Interviewer: The target is a DUF721 domain-containing protein from Bacteroidales: MKRTEAKNVGQIINDLLKKENLDVALDEHRASALWPQIVGDGINRYTISRSVTGGVMTVRLSSASLANELMLIRASIIQRINEALGREIIHEIIFK

The starting nanobody, numbered sequentially rather than by an antibody scheme, is: QVQLVETGGGLVQPGGSLRLSCAASGFTMSFYDMGWARQVPGKGLEWVSRIDTNGNTDYQDSVKGRFTISRDNAKSTVYLQMNSLKPEDTAVYYCAKIYFPYSDEGALWGQGTQVTVSS

Modelled complex:
């Protein structure tokens, strides 16, 4: 099957980019899924939604005071998520 | 500012009881797991008890059945009832705010209160 198709350099590069995009999307989904494990049930109870795109995790909370408290430890949360993934996926958290 | 202030320590005879209190301020206690740790003379810091946001509790084996942790979120206070005290319970006891409940390093501690169990 491999030999029936001659790929030029551009096609090889495109195939690698597709795989890399799927790997990034999967890692970002895993990062979002880790939130409850990292912050625990108390904080997770106030989490409306969470998503990750472009290495930025957006967390919507039902409490503004909780959001203010969590802003103070953003770097620690990022570190814990990336450690659990084994890769540096998240570089920023935004609380809404 | 986040503050944890422990009170209720003192000198007590073996078999006696003490109740420790931890007054929390500067944060909303109901968001966080809370706990107690102790510094035994000549040893490192060790966990004594933890209480999660739902009221579920966990204890070091050596204090199970003798110590009871509780929380009153309305008063921002955590308690440790210590019964049947032994000389080996002598330590400085610290209240803890736990912000990463599944990590050994995710806590803030107060200044502590001394408990001495001696004849």
């Amino acid at each position: 099957m491999k030999r029936t198709e001659a790929k030029n350099v551009g096609q090889i590069i495109n195939d690698l980019l597709k795989k890399e995009n799927l790997d990034v999307a999967l890692d970002e989904h895993r990062a979002s899924a880790l939130w409850p494990q990292i912050v625990g049930d108390g904080i997770n109870r106030y989490t409306i939604s969470r998503s990750v795109t472009g290495g930025v995790m957006t967390v919507r909370l039902s409490s503004a005071s909780l959001a203010n408290e969590l802003m103070l430890i953003r770097a620690s949360i990022i570190q814990r998520i990336n450690e659990a993934l084994g890769r540096e996926i998240i570089h920023e958290i935004i609380f809404k | 500012q986040v503050q944890l202030v422990e009170t209720g320590g003192g000198l007590v005879q073996p078999g006696g009881s003490l109740r420790l209190s931890c007054a929390a301020s500067g944060f909303t206690m109901s968001f966080y797991d809370m706990g107690w740790a102790r510094q035994v003379p000549g040893k490192g810091l060790e966990w004594v008890s933890r209480i999660d946001t739902n009221g579920n509790t966990d204890y070091q084996d050596s204090v199970k059945g003798r110590f009871t942790i509780s929380r009153d979120n309305a008063k921002s206070t955590v308690y440790l009832q210590m019964n049947s005290l032994k000389p080996e319970d002598t330590a400085v006891y610290y209240c803890a705010k736990i912000y990463f409940p599944y990590s050994d390093e995710g806590a803030l501690w107060g200044q502590g209160t001394q408990v001495t169990v001696s004849s």

How does it sit?

Designer: Every structure, gain, loss and tie here is computed rather than measured. The binder covers a mostly helical surface. Its CDR1 loop gathers around target Glu69, CDR2 meets target Gly42 and Arg45, and CDR3 lies across several target isoleucines and Arg80.

Interviewer: Binder Tyr99, in CDR3, rests against target Ile73. Would Y99L make a stronger or weaker candidate?

Designer: Stronger, by prediction, so it carries forward. Leucine only grazes target Ile38 and Ile73, and binder Tyr32 loses its packing against target Glu69, so the contacts don't explain the gain.

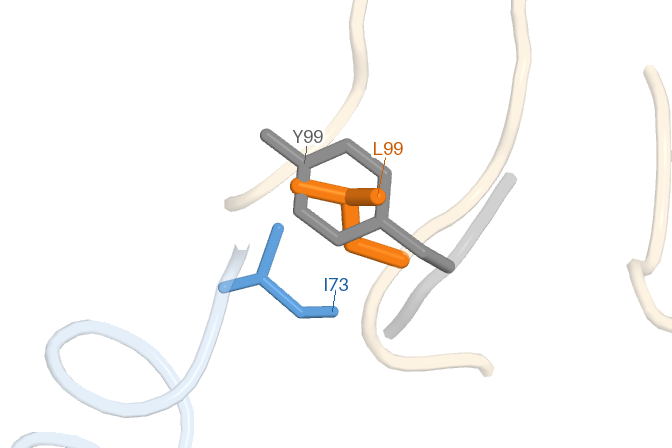
Y99L beside target Ile73, with the old side chain gray, the new one orange and the target's residues blue. Dashes in these pictures mark polar contacts in a single prediction; only those that persist from model to model count as bonds in the text.

Interviewer: Binder Ser103, in CDR3, hydrogen-bonds to target Arg80. Is S103R a gain-of-binding variant?

Designer: No, it loses predicted binding against the best design so far. The new arginine sits near Arg80, and the positive charges probably repel.

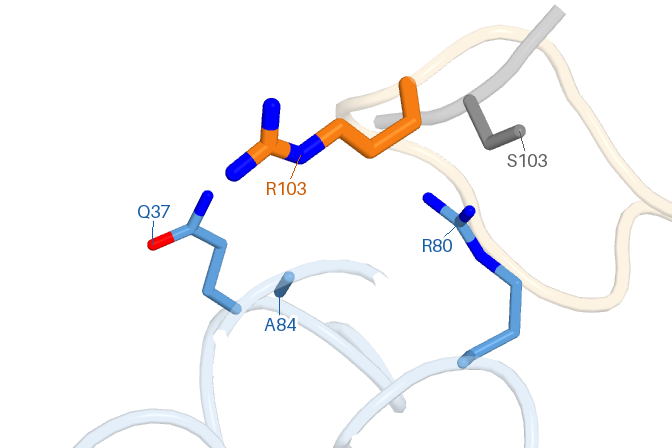
S103R with target Gln37, Arg80 and Ala84.

Interviewer: Binder Phe27, in CDR1, brushes target Glu69, while Pro101, in CDR3, lies against target Val39 and Gly40. Does F27Y/P101E raise binding?

Designer: It doesn't; predicted binding falls sharply. Tyrosine keeps the light touch, but glutamate finds no stable contact. Losing proline's fit may matter, though neither change is isolated.

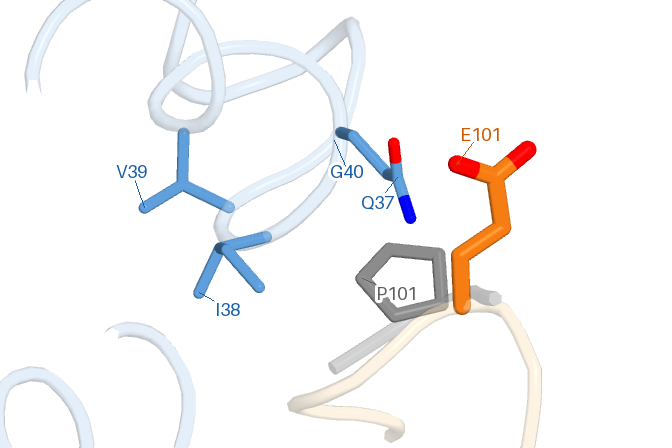
P101E with target Gln37, Ile38, Val39 and Gly40.

Interviewer: Binder Ser30, in CDR1, has no lasting contact, and Tyr102, in CDR3, leans on target Gln37. Does S30R/Y102G make the association less stable?

Designer: No, modelled stability is about the same, and neither change is kept. Arg30 hydrogen-bonds to target Tyr46 while Gly102 loses contact, so the effects may cancel.

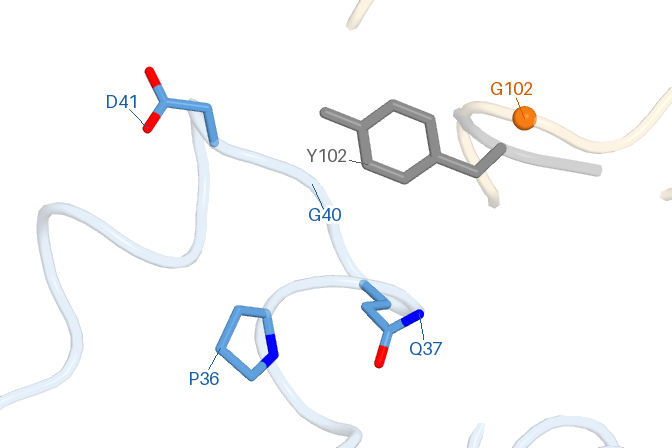
Y102G with target Pro36, Gln37, Gly40 and Asp41.

Interviewer: Binder Thr28, in CDR1, hydrogen-bonds to target Glu69 through backbone and side chain, and binder Ser103 to target Arg80. Does T28I/S103T make the binder less effective?

Designer: Yes, far less, in the prediction. Those bonds give way to faint contacts. Isoleucine has no hydroxyl to offer Glu69, but either change could contribute.

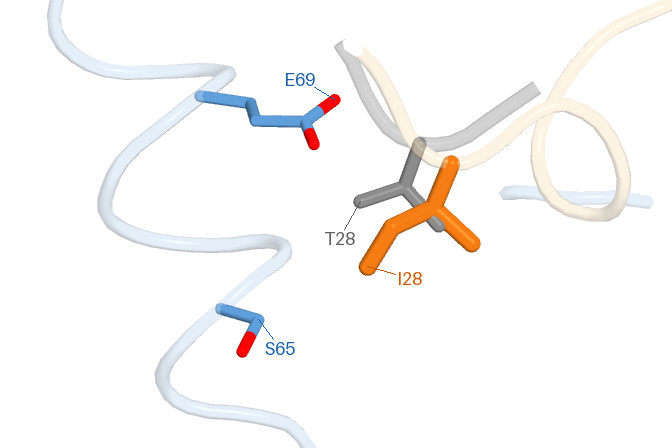
T28I with target Ser65 and Glu69.

Interviewer: Binder Phe31, in CDR1, nestles against target Tyr46, Leu66 and Glu69, while binder Leu99 skims target Ile38 and Ile73. Would F31R/L99N be stronger or weaker?

Designer: Far weaker, the prediction suggests. No reliable placement emerges, so contacts can't tell us why.

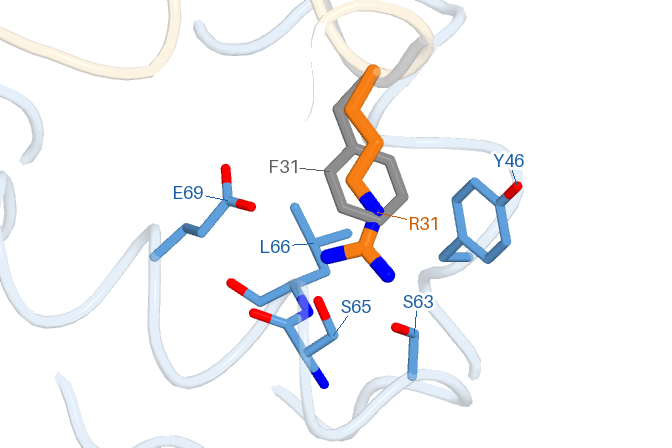
F31R, laid onto the earlier design's pose, near target Tyr46, Leu66 and Glu69.

Interviewer: Binder Phe27 grazes target Glu69, and Glu105, in CDR3, forms a salt bridge with target Arg80. Does F27N/E105R gain binding?

Designer: No, predicted binding is neutral, and the pair is dropped. Arg105 pairs with target Glu83 and contacts Arg80 despite their like charges. Asn27 brushes target Ser65, while Glu69 gains a salt bridge to binder Lys97 but loses binder Thr28's backbone bond. These trades plausibly balance.

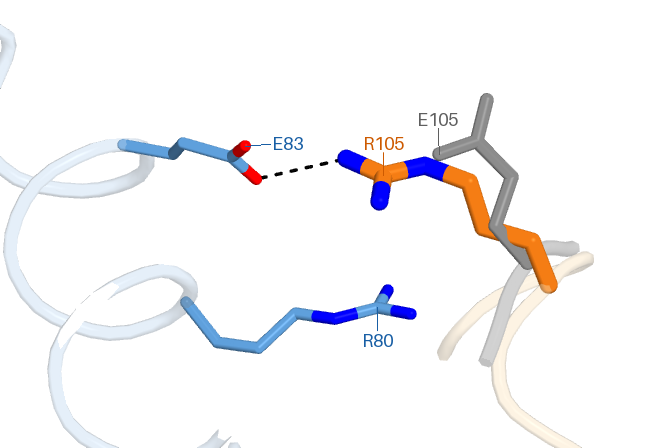
E105R with target Arg80 and Glu83.

Interviewer: Binder Pro101 fits against target Val39 and Gly40. Does P101W raise binding?

Designer: It doesn't; computed binding drops steeply. Despite its size, tryptophan only skims target Gln37, Ile38 and Gly40. Proline's compact ring probably suits this turn and steadies CDR3.

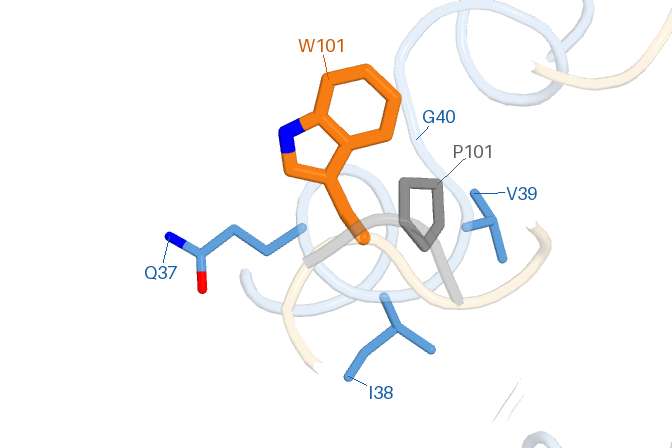
P101W with target Gln37, Ile38, Val39 and Gly40.

Interviewer: Binder Asn54, in CDR2, hydrogen-bonds to target Arg45. Does N54Y destabilize the association?

Designer: No, predicted stability is similar, so asparagine stays. Tyrosine lies against Arg45, apparently replacing the bond with comparable packing.

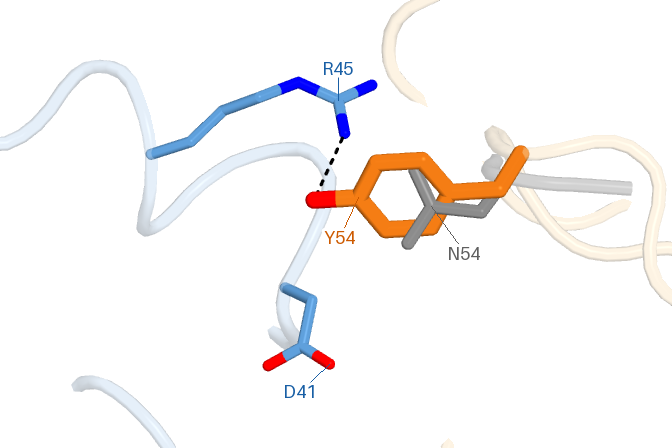
N54Y with target Asp41 and Arg45.

Interviewer: Binder Phe27 has just that light contact with target Glu69. Does F27L make the binder less effective?

Designer: Yes, it is predicted to. Leucine loses contact, and Glu69 also loses its bonds to binder Thr28 and packing with binder Phe31. The ring may help position CDR1; F27N disturbs some of the same contacts, perhaps offset by its partner change.

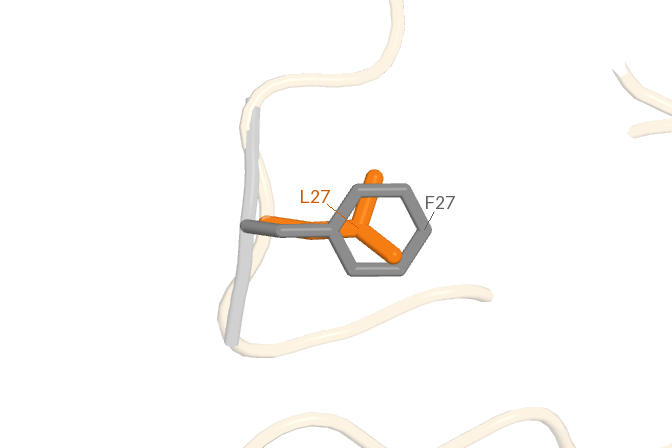
F27L, with the old binder laid onto the new pose and no target residue close enough to draw.

Interviewer: Binder Ser103 bonds to target Arg80. Would S103Q be stronger or weaker?

Designer: Neither; it is modelled as equivalent, so serine stays. Glutamine merely brushes target Ile38, and binder Glu105 loses its salt bridge. Serine's bond looks dispensable, which supports charge as the trouble with S103R.

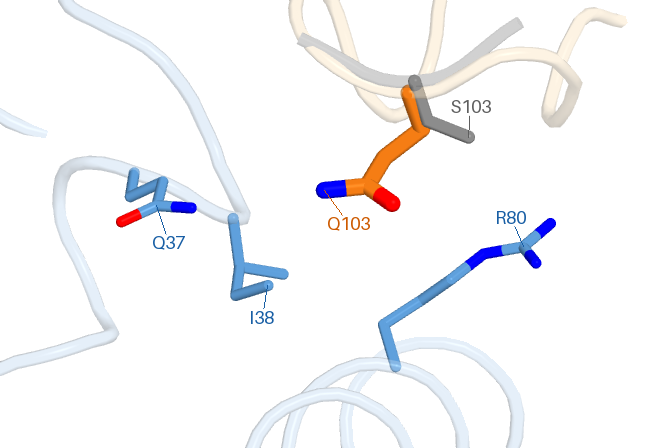
S103Q with target Gln37, Ile38 and Arg80.

Interviewer: Binder Thr28 holds target Glu69 by backbone and hydroxyl. Should T28R count as a gain?

Designer: No, it loses predicted binding. Only the backbone bond survives, and no salt bridge forms. A well-placed hydroxyl seems more useful here than an opposite charge.

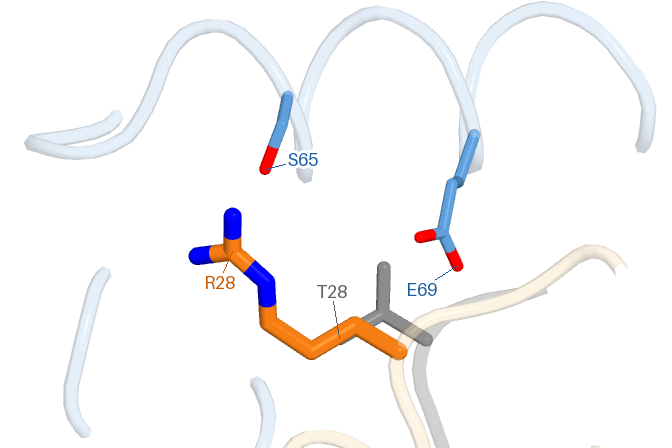
T28R with target Ser65 and Glu69.

Interviewer: Binder Phe100, in CDR3, sits among target Ile38, Ser76, Ile77 and Arg80. Does F100I raise binding?

Designer: It doesn't; expected binding is much lower. Isoleucine meets target Val39, Ile73 and Arg80, the binder shifts, and its Thr28 loses hold of target Glu69. A smaller, branched side chain probably can't fill the ring's space.

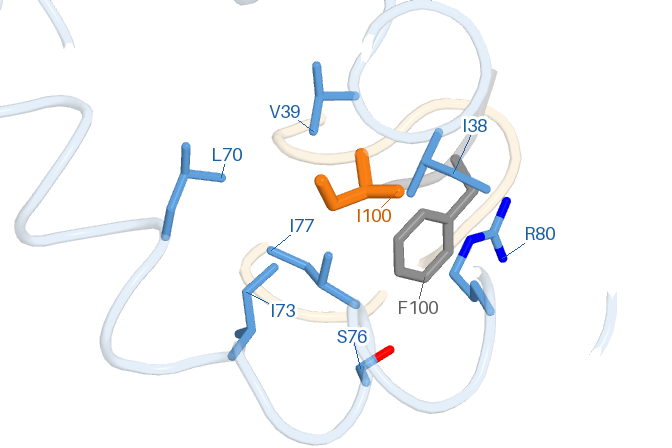
F100I with target Ile38, Val39, Ile73, Ser76, Ile77 and Arg80.

Interviewer: Binder Ser30 lacks a steady partner, and binder Leu99 grazes target Ile38 and Ile73. Does S30R/L99N make the association less stable?

Designer: No, it is predicted to be more stable, and becomes the best design so far. Arg30 brushes target Tyr46, Asn99 settles against Ile73, and binder Glu105 swaps its salt bridge to target Arg80 for a backbone hydrogen bond. Neither change earns sole credit, but asparagine's fit here casts suspicion on F31R in the earlier pair.

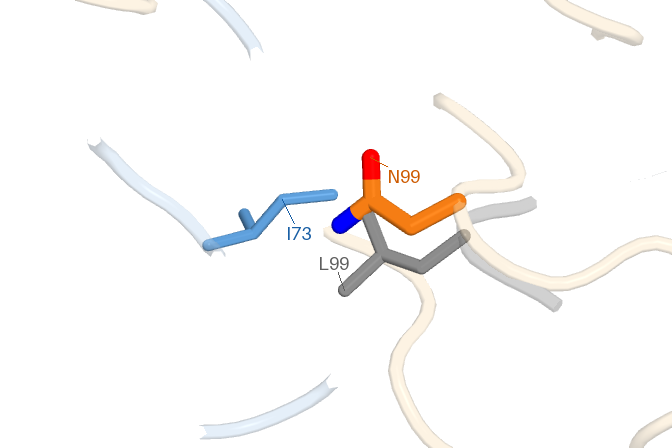
L99N beside target Ile73.

Interviewer: Binder Thr53, in CDR2, touches target Gly42 and hydrogen-bonds to target Arg45. Does T53I make the binder less effective?

Designer: Yes, far less, as modelled. Isoleucine keeps the Gly42 contact but loses the bond, so the hydroxyl probably matters.

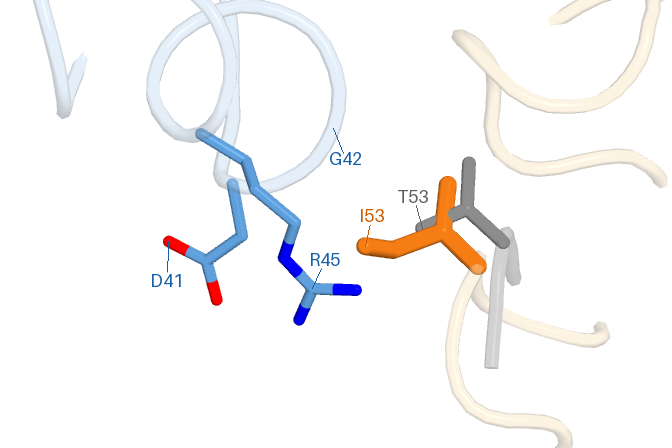
T53I with target Asp41, Gly42 and Arg45.

Interviewer: Binder Gly106, in CDR3, just reaches target Arg80. Would G106N be stronger or weaker?

Designer: Much weaker, by prediction. Asparagine skims target Ser76 and Arg80, and binder Glu105 loses its backbone bond. Glycine may allow a loop shape that asparagine disturbs.

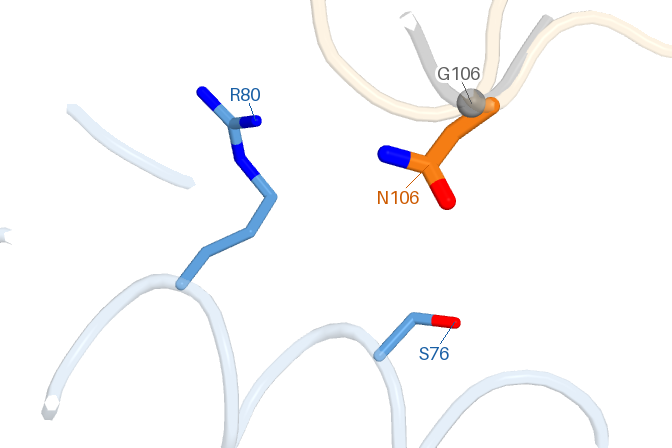
G106N with target Ser76 and Arg80.

Interviewer: Binder Tyr32, in CDR1, rests on target Ile43 and hydrogen-bonds to target Glu69. Is Y32W a gain-of-binding variant?

Designer: Yes, it gains predicted binding and is kept. Tryptophan retains both contacts and adds packing against target Glu69, Leu70 and Ile73. Its larger ring likely covers this hydrophobic patch better while still donating a hydrogen bond. Binder Tyr102 also gains a bond to target Asp41.

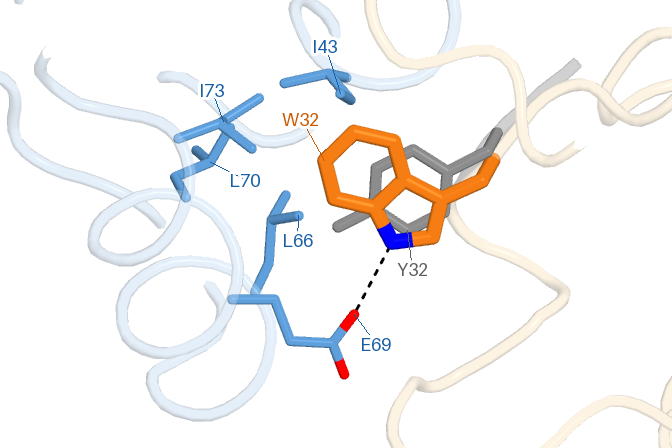
Y32W with target Ile43, Leu66, Glu69, Leu70 and Ile73.

Interviewer: Binder Phe100 now contacts target Ile38, Ile73, Ser76, Ile77 and Arg80. Does F100N raise binding?

Designer: It doesn't; predicted binding falls greatly. Asparagine bonds to and rests against Arg80 but leaves the isoleucines. A polar contact apparently can't replace that hydrophobic packing.

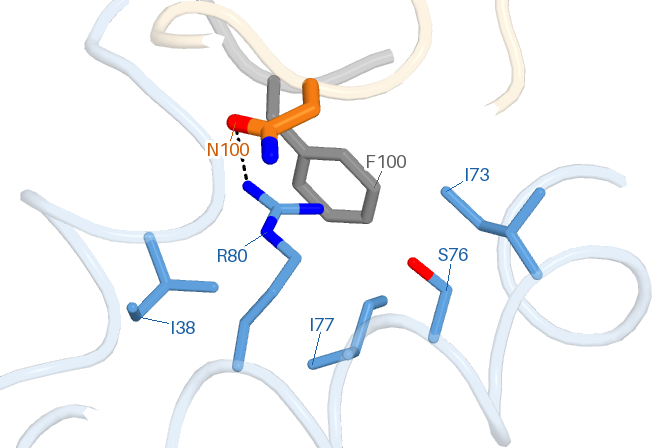
F100N with target Ile38, Ile73, Ser76, Ile77 and Arg80.

Interviewer: Which design ranks best overall?

Designer: The one carrying S30R/Y32W/Y99N relative to the start. Its predicted binding is far better, and its interface is confidently modelled: QVQLVETGGGLVQPGGSLRLSCAASGFTMRFWDMGWARQVPGKGLEWVSRIDTNGNTDYQDSVKGRFTISRDNAKSTVYLQMNSLKPEDTAVYYCAKINFPYSDEGALWGQGTQVTVSS

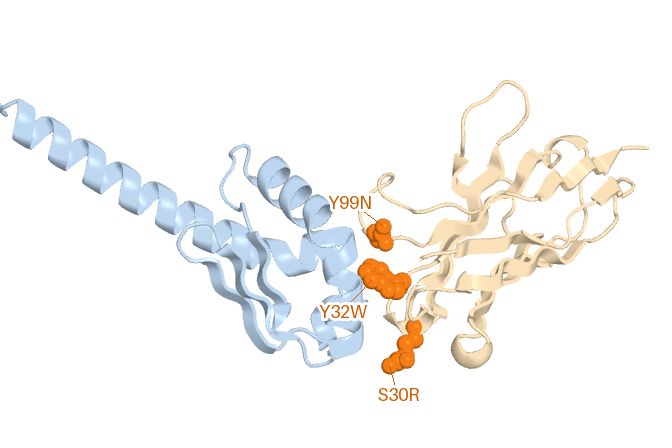
The whole final complex, target pale blue and binder pale orange, with side chains that differ from the start as orange spheres.

Interviewer: What does this target want from a binder?

Designer: The predictions favor aromatic rings on its hydrophobic patches: binder Phe100 among the isoleucines, Trp32 beside target Leu70 and Ile73, and probably Phe31 against target Tyr46 and Leu66. They favor small hydroxyl side chains at binder Thr28 and Thr53, bonding to target Glu69 and Arg45 respectively. Binder Pro101, Gly106 and Phe27 seem to preserve loop shape. At binder position 99, leucine beats tyrosine, and asparagine together with Arg30 does better still.

Binder positions 54 and 103 tolerate some change, but avoid positive charge at 103, beside target Arg80. Also avoid bulk at binder position 101, a side chain at 106, and giving up either threonine's hydroxyl or the ring at 100.